# A review of minibinder substitutions against toxin Doc

The target is toxin Doc from Clostridiaceae.

Target sequence: MKYISLEYIIKLHDKMIGITGGSKGIRDIELLKSSIENSRATFGGEDLYPTAESKCANICFNIIKNHAFVDCNKRTGIYVMLMLLEYNNIKLTRCAILA

Starting binder sequence: MSAAEEFLSKVMSFAADNMTPEQAERLKELGESRMEEERERFLRSKLGDDFPEFESDEEREEFLEILRFVVYLRAAVEVAGYESIEPFAELFAQ

This is the structural model for those sequences.
Amino acid sequence: MKYISLEYIIKLHDKMIGITGGSKGIRDIELLKSSIENSRATFGGEDLYPTAESKCANICFNIIKNHAFVDCNKRTGIYVMLMLLEYNNIKLTRCAILA
Amino acid sequence: MSAAEEFLSKVMSFAADNMTPEQAERLKELGESRMEEERERFLRSKLGDDFPEFESDEEREEFLEILRFVVYLRAAVEVAGYESIEPFAELFAQ
Repeated sequence: MKYISLEYIIKLHDKMIGITGGSKGIRDIELLKSSIENSRATFGGEDLYPTAESKCANICFNIIKNHAFVDCNKRTGIYVMLMLLEYNNIKLTRCAILA
Repeated sequence: MSAAEEFLSKVMSFAADNMTPEQAERLKELGESRMEEERERFLRSKLGDDFPEFESDEEREEFLEILRFVVYLRAAVEVAGYESIEPFAELFAQ
């Protein structure tokens, strides 16, 4: 699965705050990093989240659980998940999200 | 997870308003079938009990609700035959 950069995820959060309201900012950048990296977790040499869908769902779950951002963690988690699905050949329009 | 449930509800409401009855039925069948496959990967108690990924059954269910949204969204795009998710993307901007 192809991943988007941490910088791009932060920009997505800034955009989501612009739409929904709330305070910008990252509460804990190391938790944000680990929220994303956990989707690559393995046990006994096998992926815990073997499908693109399960990896993206895990990232969303982790962003929300860890409260990686000051505000808008639920919506940002969903937004990051949607962008990752699109980037990985799940045909979700980038133009509608960016507009 | 109220956010995931909210977004899934929006996808299903869009389907009810913008799909034929046949397409809507196909969406439900496809989503249920795919979610069953995914759920089976995460129903093993060892995965939920022995791994630090989920601290409780509630957390596992929260993850599964997010997964359900993704599975149904992908199914909806396929059934509708869209090359883009523009109609769905506006639902998430609210």

All structures here are modeled, and every effect on binding is a prediction rather than a measurement.

## Candidate 1: E55R and E59V

With E55R and E59V, predicted affinity is far lower than for the starting design, which serves as the template until a candidate improves on it. The binder's Glu55, in a loop, and Glu59, in helix 3, both form salt bridges with the target's Lys65. Arg55 finds no stable partner, and Val59 retains only the contact with the target's Phe61. Removing both negative charges beside a lysine, and adding a positive one, probably explains the loss.

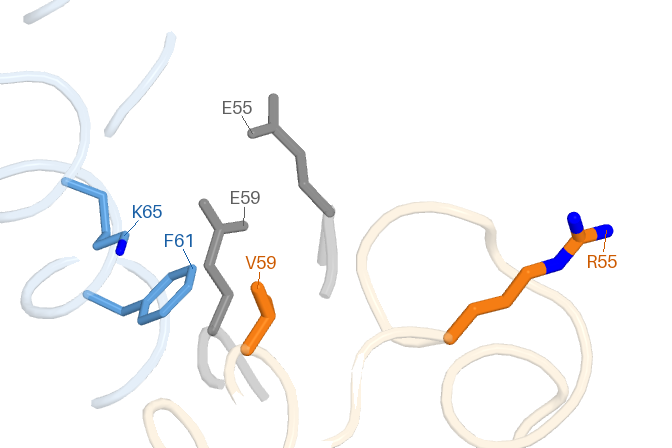
E59V and E55R beside the target's Phe61 and Lys65, with old side chains in gray, new ones in orange and target residues in blue. Only one of the repeated predictions is pictured each time, with dashes for its possible hydrogen bonds; the text follows the consensus of the predictions, so the two can differ.

## Candidate 2: E38F and E59M

Pairing E38F with E59M gives much lower predicted affinity. In binder helix 2, Glu38 hydrogen-bonds to the target's Thr51, whereas Phe38 rests against the target's Ser54. Met59 still lies along the target's Phe61 and Lys65 but cannot form a salt bridge, and the binder shifts position. Nonpolar contact appears to be a poor replacement for these polar interactions, although the two effects cannot be separated.

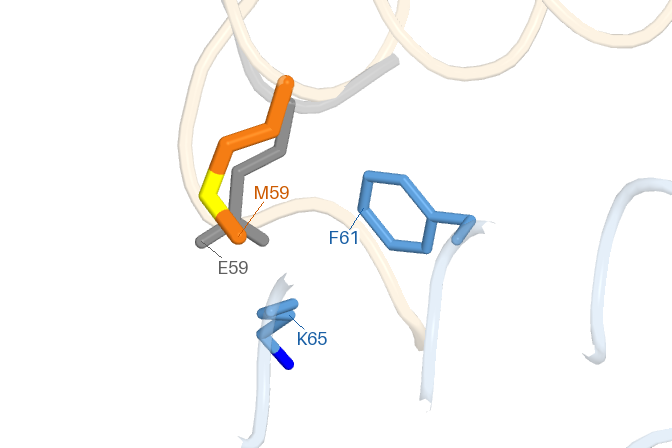
E59M with the target's Phe61 and Lys65.

## Candidate 3: E6Y, F69Q and R74E

E6Y, F69Q and R74E together leave predicted affinity far lower. The binder cannot be placed reliably, so only the old contacts offer clues. In helix 3, Phe69 sits among the target's hydrophobic Ile78, Met81 and Leu82, and Arg74 forms a salt bridge with the target's Glu53. Glutamine would put a polar group in that patch, while glutamate would face a like charge. The binder's Glu6, in helix 1, has no lasting contact to lose.

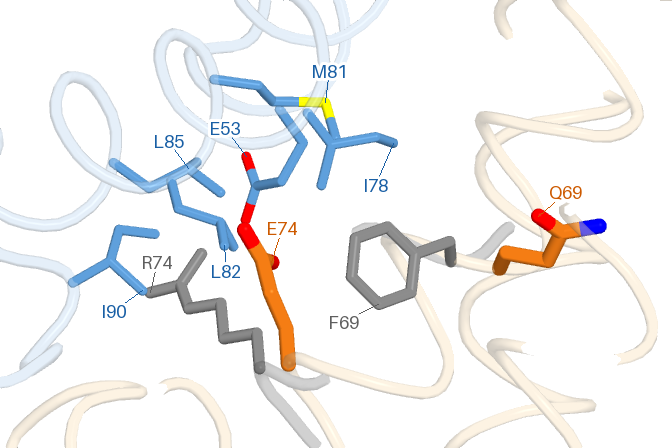
R74E and F69Q laid onto the template's pose, with the target's Glu53, Ile78, Met81 and Leu82.

## Candidate 4: E59Y and L73M

For E59Y with L73M, predicted affinity is much lower than the template's. Tyr59 stays against the target's Phe61 and Lys65, but its position loses the salt bridge to that lysine, as does the binder's Glu55. Further along helix 3, Met73 meets the target's Leu82 more fully than leucine does. Every candidate replacing Glu59 so far fares badly, which suggests that its charge matters, though none changes it alone.

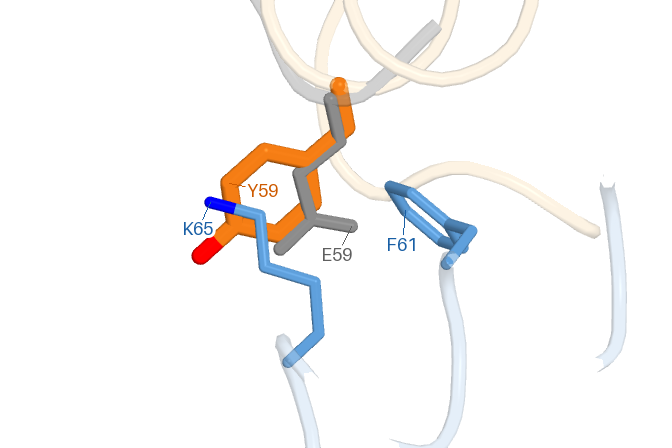
E59Y next to the target's Phe61 and Lys65.

## Candidate 5: I66F, V70W and S84Y

Introducing I66F, V70W and S84Y makes predicted affinity far lower. In helix 3, Phe66 reaches the target's Ile64 but gives up isoleucine's contacts with Ala57 and Met81, while Trp70 adds the target's Cys56 to valine's partners. Loop position 84 only grazes the target with either side chain. Despite some new contacts elsewhere, the binder's Glu55 loses its bridge to the target's Lys65, and Glu59 leaves the target's Phe61. The combined bulk may disturb the seating of helix 3.

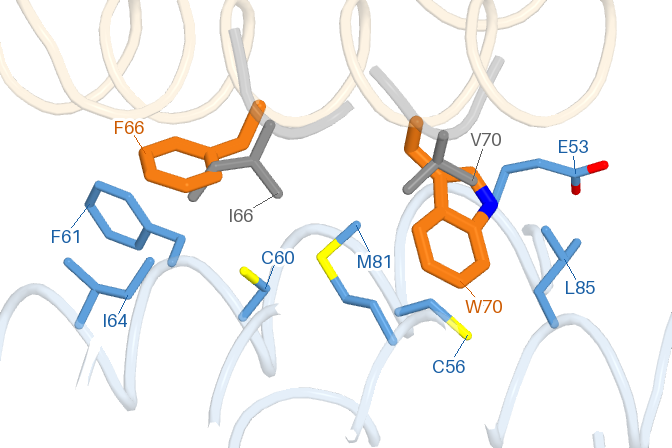
V70W and I66F among the target's Cys56, Cys60, Phe61, Ile64 and Met81.

## Candidate 6: F63Y

F63Y alone leaves predicted affinity essentially unchanged, and the template stays. This helix 3 ring still touches the target's Tyr49, Ala57, Asn58 and Phe61, losing only Ser54. The site seems to accept the added hydroxyl without rewarding it.

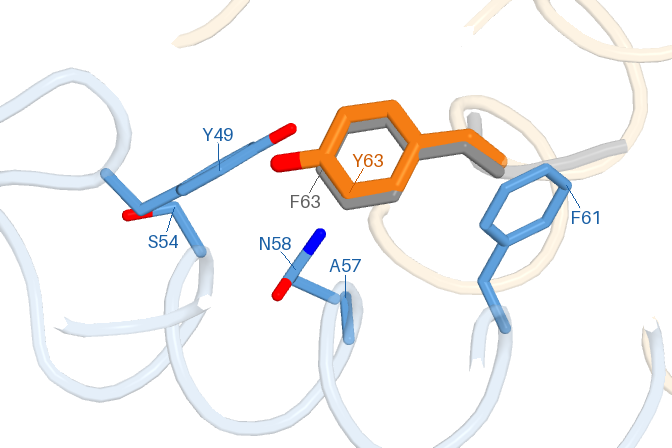
F63Y with the target's Tyr49, Ser54, Ala57, Asn58 and Phe61.

## Candidate 7: E38W and I85N

The candidate carrying E38W and I85N has lower predicted affinity. Like phenylalanine, Trp38 trades the hydrogen bond to the target's Thr51 for contact with Ser54. In the loop before helix 4, the binder's Ile85 leans on the target's Leu92, whereas Asn85 contacts the target's Glu86 and makes a backbone hydrogen bond to it. The binder also moves, and the new contacts apparently do not repay those lost.

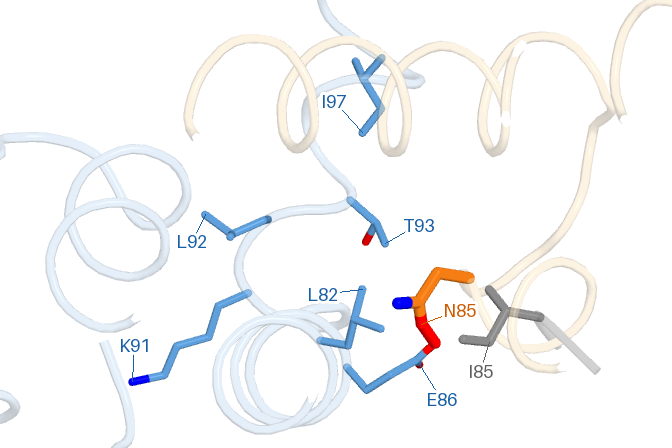
I85N near the target's Leu82, Glu86 and Leu92.

## Candidate 8: A3R and I85D

A3R combined with I85D sends predicted affinity far lower. In helix 1, Ala3 fits against the target's Lys74, so arginine brings two positive charges together. Asp85 gives up the hydrophobic contact with the target's Leu92 and only brushes its acidic Glu86. The binding position changes, and the binder's Phe69 parts from the target's Ile78. Either new charge could be responsible.

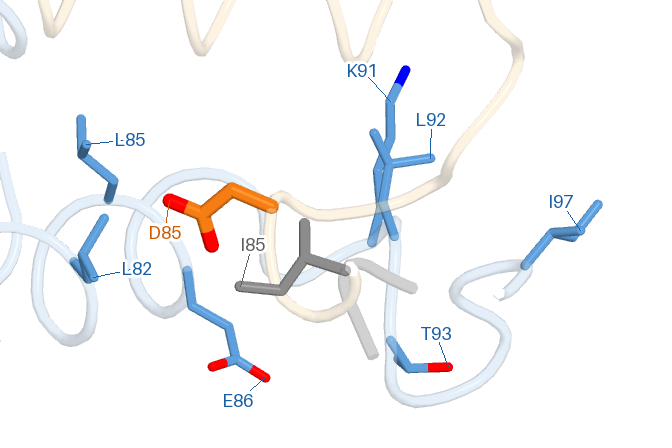
I85D with the target's Leu82, Leu85, Glu86 and Leu92.

## Candidate 9: E38P, R74W and I85L

With E38P, R74W and I85L, predicted affinity is much lower, and the modeled arrangement is too uncertain to assign new contacts. Proline could distort binder helix 2 and cannot reproduce the side-chain hydrogen bond to the target's Thr51. Tryptophan cannot keep the salt bridge to the target's Glu53. I85L is chemically milder, but its effect is hidden by the others.

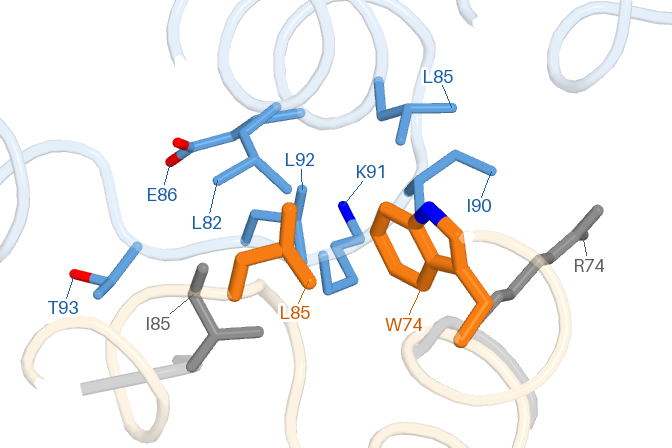
R74W and I85L laid onto the template's pose, near the target's Leu85, Glu86, Ile90 and Leu92.

## Candidate 10: V70Y and E83D

V70Y and E83D yield about the same predicted affinity as the template and are not kept. Tyr70 preserves contact with the target's Glu53, Met81 and Leu85, adds Cys56 and hydrogen-bonds to Asn89. The binder's loop residue 83 remains peripheral. Position 70 evidently has room for a ring, but the contacts do not explain why its extra interactions bring no gain.

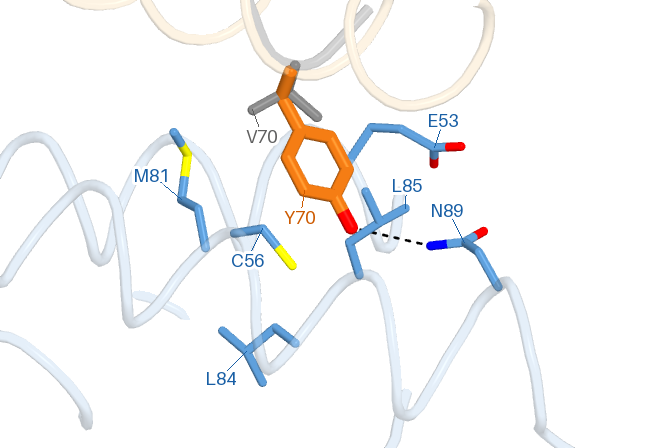
V70Y among the target's Glu53, Cys56, Met81, Leu85 and Asn89.

## Candidate 11: A93L

After A93L, predicted affinity is comparable to the template's. Ala93, in the binder's C-terminal tail, has no consistent partner, while leucine reaches the target's Met16. A hydrophobic contact from a possibly mobile chain end may be worth little, and the substitution is not retained.

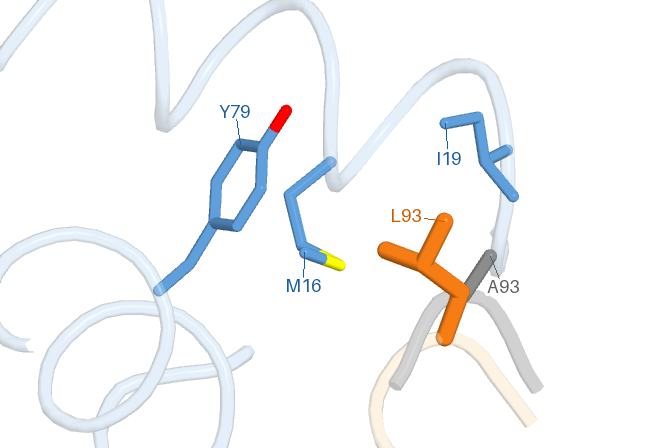
A93L beside the target's Met16, Ile19 and Tyr79.

## Candidate 12: A93M

A93M also leaves predicted affinity level, so alanine stays. Methionine spreads across the target's Met16, Ile19 and Tyr79, while the binder's Glu53 loses its contacts with the target's Asn38 and Leu48. Taken with the leucine result, this suggests that a larger hydrophobic side chain here offers little net benefit.

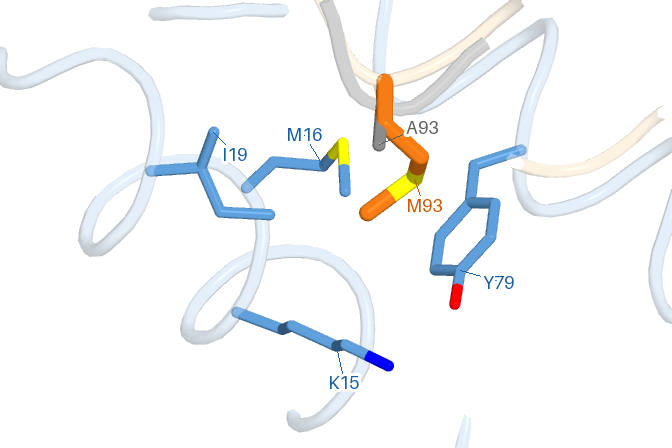
A93M with the target's Lys15, Met16, Ile19 and Tyr79.

## Candidate 13: A89L

A89L gives higher predicted affinity, and this candidate becomes the template. Ala89, in helix 4, makes no persistent contact, but leucine reaches the target's Leu82 and Met83. As the only change, it earns the credit. It probably extends the hydrophobic cluster that the binder's Phe69 and Phe92 already form around the target's Leu82, burying more nonpolar surface without sacrificing an existing interaction.

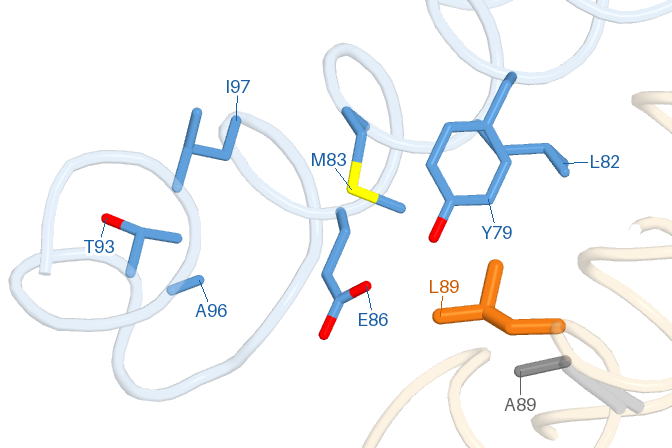
A89L near the target's Tyr79, Leu82, Met83 and Glu86.

## Candidate 14: F7W and F63Y

Adding F7W and F63Y to the Leu89 template makes predicted affinity higher again, and both are carried forward. In helix 1, Phe7 touches only the target's Ile78, while the larger Trp7 also reaches Cys60 and Met81. Tyr63 has the same partners as in candidate 6. Elsewhere, the binder's Ala93 gains a backbone hydrogen bond to the target's Tyr79, and Phe42 loses touch with the target's Tyr49 and Ser54. Since F63Y alone is neutral in the starting design, fuller hydrophobic packing by tryptophan is the likelier cause, though it is not tested alone.

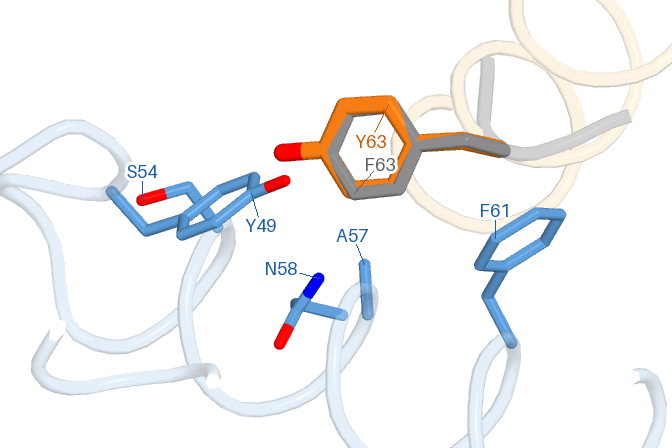
F63Y surrounded by the target's Tyr49, Ser54, Ala57, Asn58 and Phe61.

## Candidate 15: F42W and V70I

F42W with V70I produces no appreciable change in predicted affinity, and neither is adopted. Phe42, in helix 2, is disengaged in this template, and tryptophan only skims the target's Leu48. Ile70 meets the same target residues as valine: Glu53, Met81 and Leu85. The nearly identical interface fits the outcome.

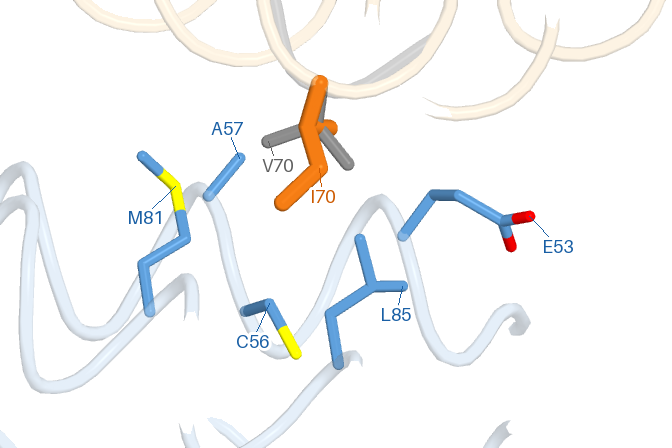
V70I with the target's Glu53, Met81 and Leu85.

## Candidate 16: W7F, F51E and F92L

Together, W7F, F51E and F92L result in far lower predicted affinity, so the template stands. Restoring Phe7 removes contact with the target's Cys60, Ile78 and Met81. The binder's loop residue Phe51 lies against the target's Leu48 and Tyr49, and glutamate holds neither. In helix 4, Leu92 keeps phenylalanine's neighbors, but the backbone hydrogen bonds from binder positions 92 and 93 to the target's Tyr79 disappear. Lost aromatic packing is a plausible cause, with each substitution's share unknown.

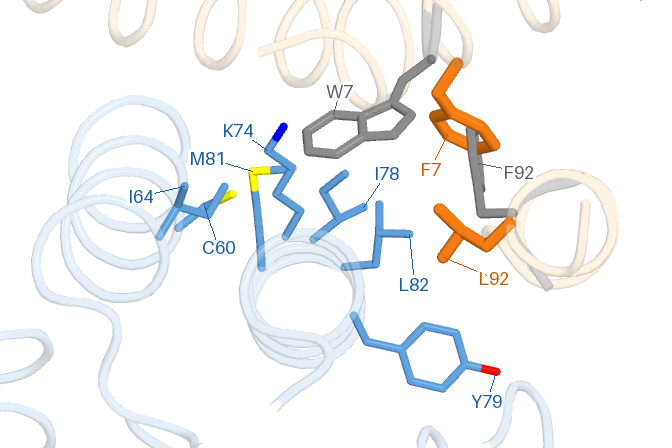
F92L and W7F near the target's Cys60, Ile78, Tyr79, Met81 and Leu82.

## Candidate 17: E38Q, F42L and E90R

With E38Q, F42L and E90R, predicted affinity is higher, and all three enter the template. Unlike the aromatic replacements, Gln38 keeps the hydrogen bond to the target's Thr51 while removing a negative charge near the target's Glu53. Leu42 restores contact with the target's Tyr49, and the binder's Ser45 gains a hydrogen bond to the backbone of the target's Leu48. Position 90, in helix 4, has no stable target contact before or after. Reduced repulsion and a better fit of helix 2 may explain the gain, but no single substitution is isolated.

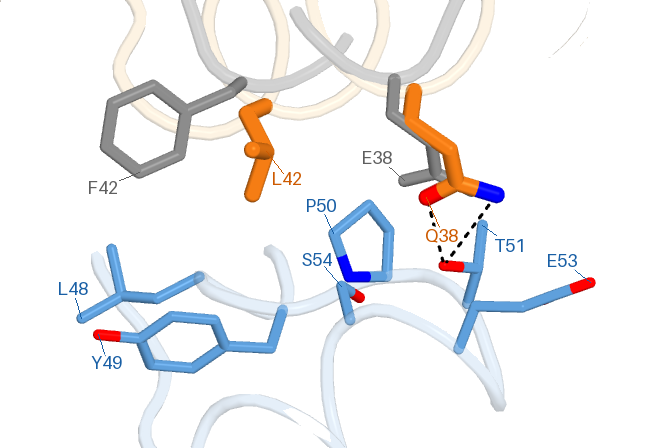
E38Q and F42L beside the target's Leu48, Tyr49, Thr51 and Glu53.

## The resulting design and what the target favors

Candidate 17 is the best design overall, with far higher predicted affinity than the start and a confidently modeled interface. It carries F7W, E38Q, F42L, F63Y, A89L and E90R.

Final binder sequence: MSAAEEWLSKVMSFAADNMTPEQAERLKELGESRMEEQRERLLRSKLGDDFPEFESDEEREEYLEILRFVVYLRAAVEVAGYESIEPFLRLFAQ

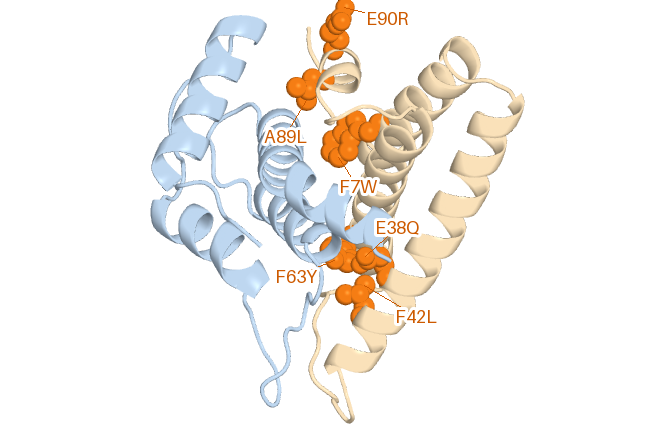
The whole final complex, with the target in pale blue, the binder in pale orange and side chains that differ from the start as orange spheres.

The predictions favor a hydrophobic center on binder helix 3, with Phe or Tyr at 63, Ile66, Leu67 and Phe69 covering the target surface around Ala57, Phe61, Ile78 and Met81. Valine suffices at binder position 70, where isoleucine and tyrosine appear tolerated. Extending this center looks useful, most clearly through Leu89 against the target's Leu82 and Met83, and probably through Trp7. The binder's Phe51, Ile85 and Phe92 are best retained, although that evidence comes from combined substitutions.

Around the center, the models favor matched polar partners: binder Glu55 and Glu59 for the target's Lys65, Arg74 for the target's Glu53, and a neutral hydrogen-bonding Gln38 for the target's Thr51, accompanied by Leu42 against the target's Tyr49.

Predicted affinity is lower in candidates that break those salt bridges, place a positive charge beside the target's Lys74, make binder position 69 or 85 polar, put an aromatic residue or proline at 38, or enlarge 66 and 70 together. Added contact alone is not enough, as the substitutions at 93 show. The favored designs extend the existing hydrophobic patch while keeping the charge pairs around it intact.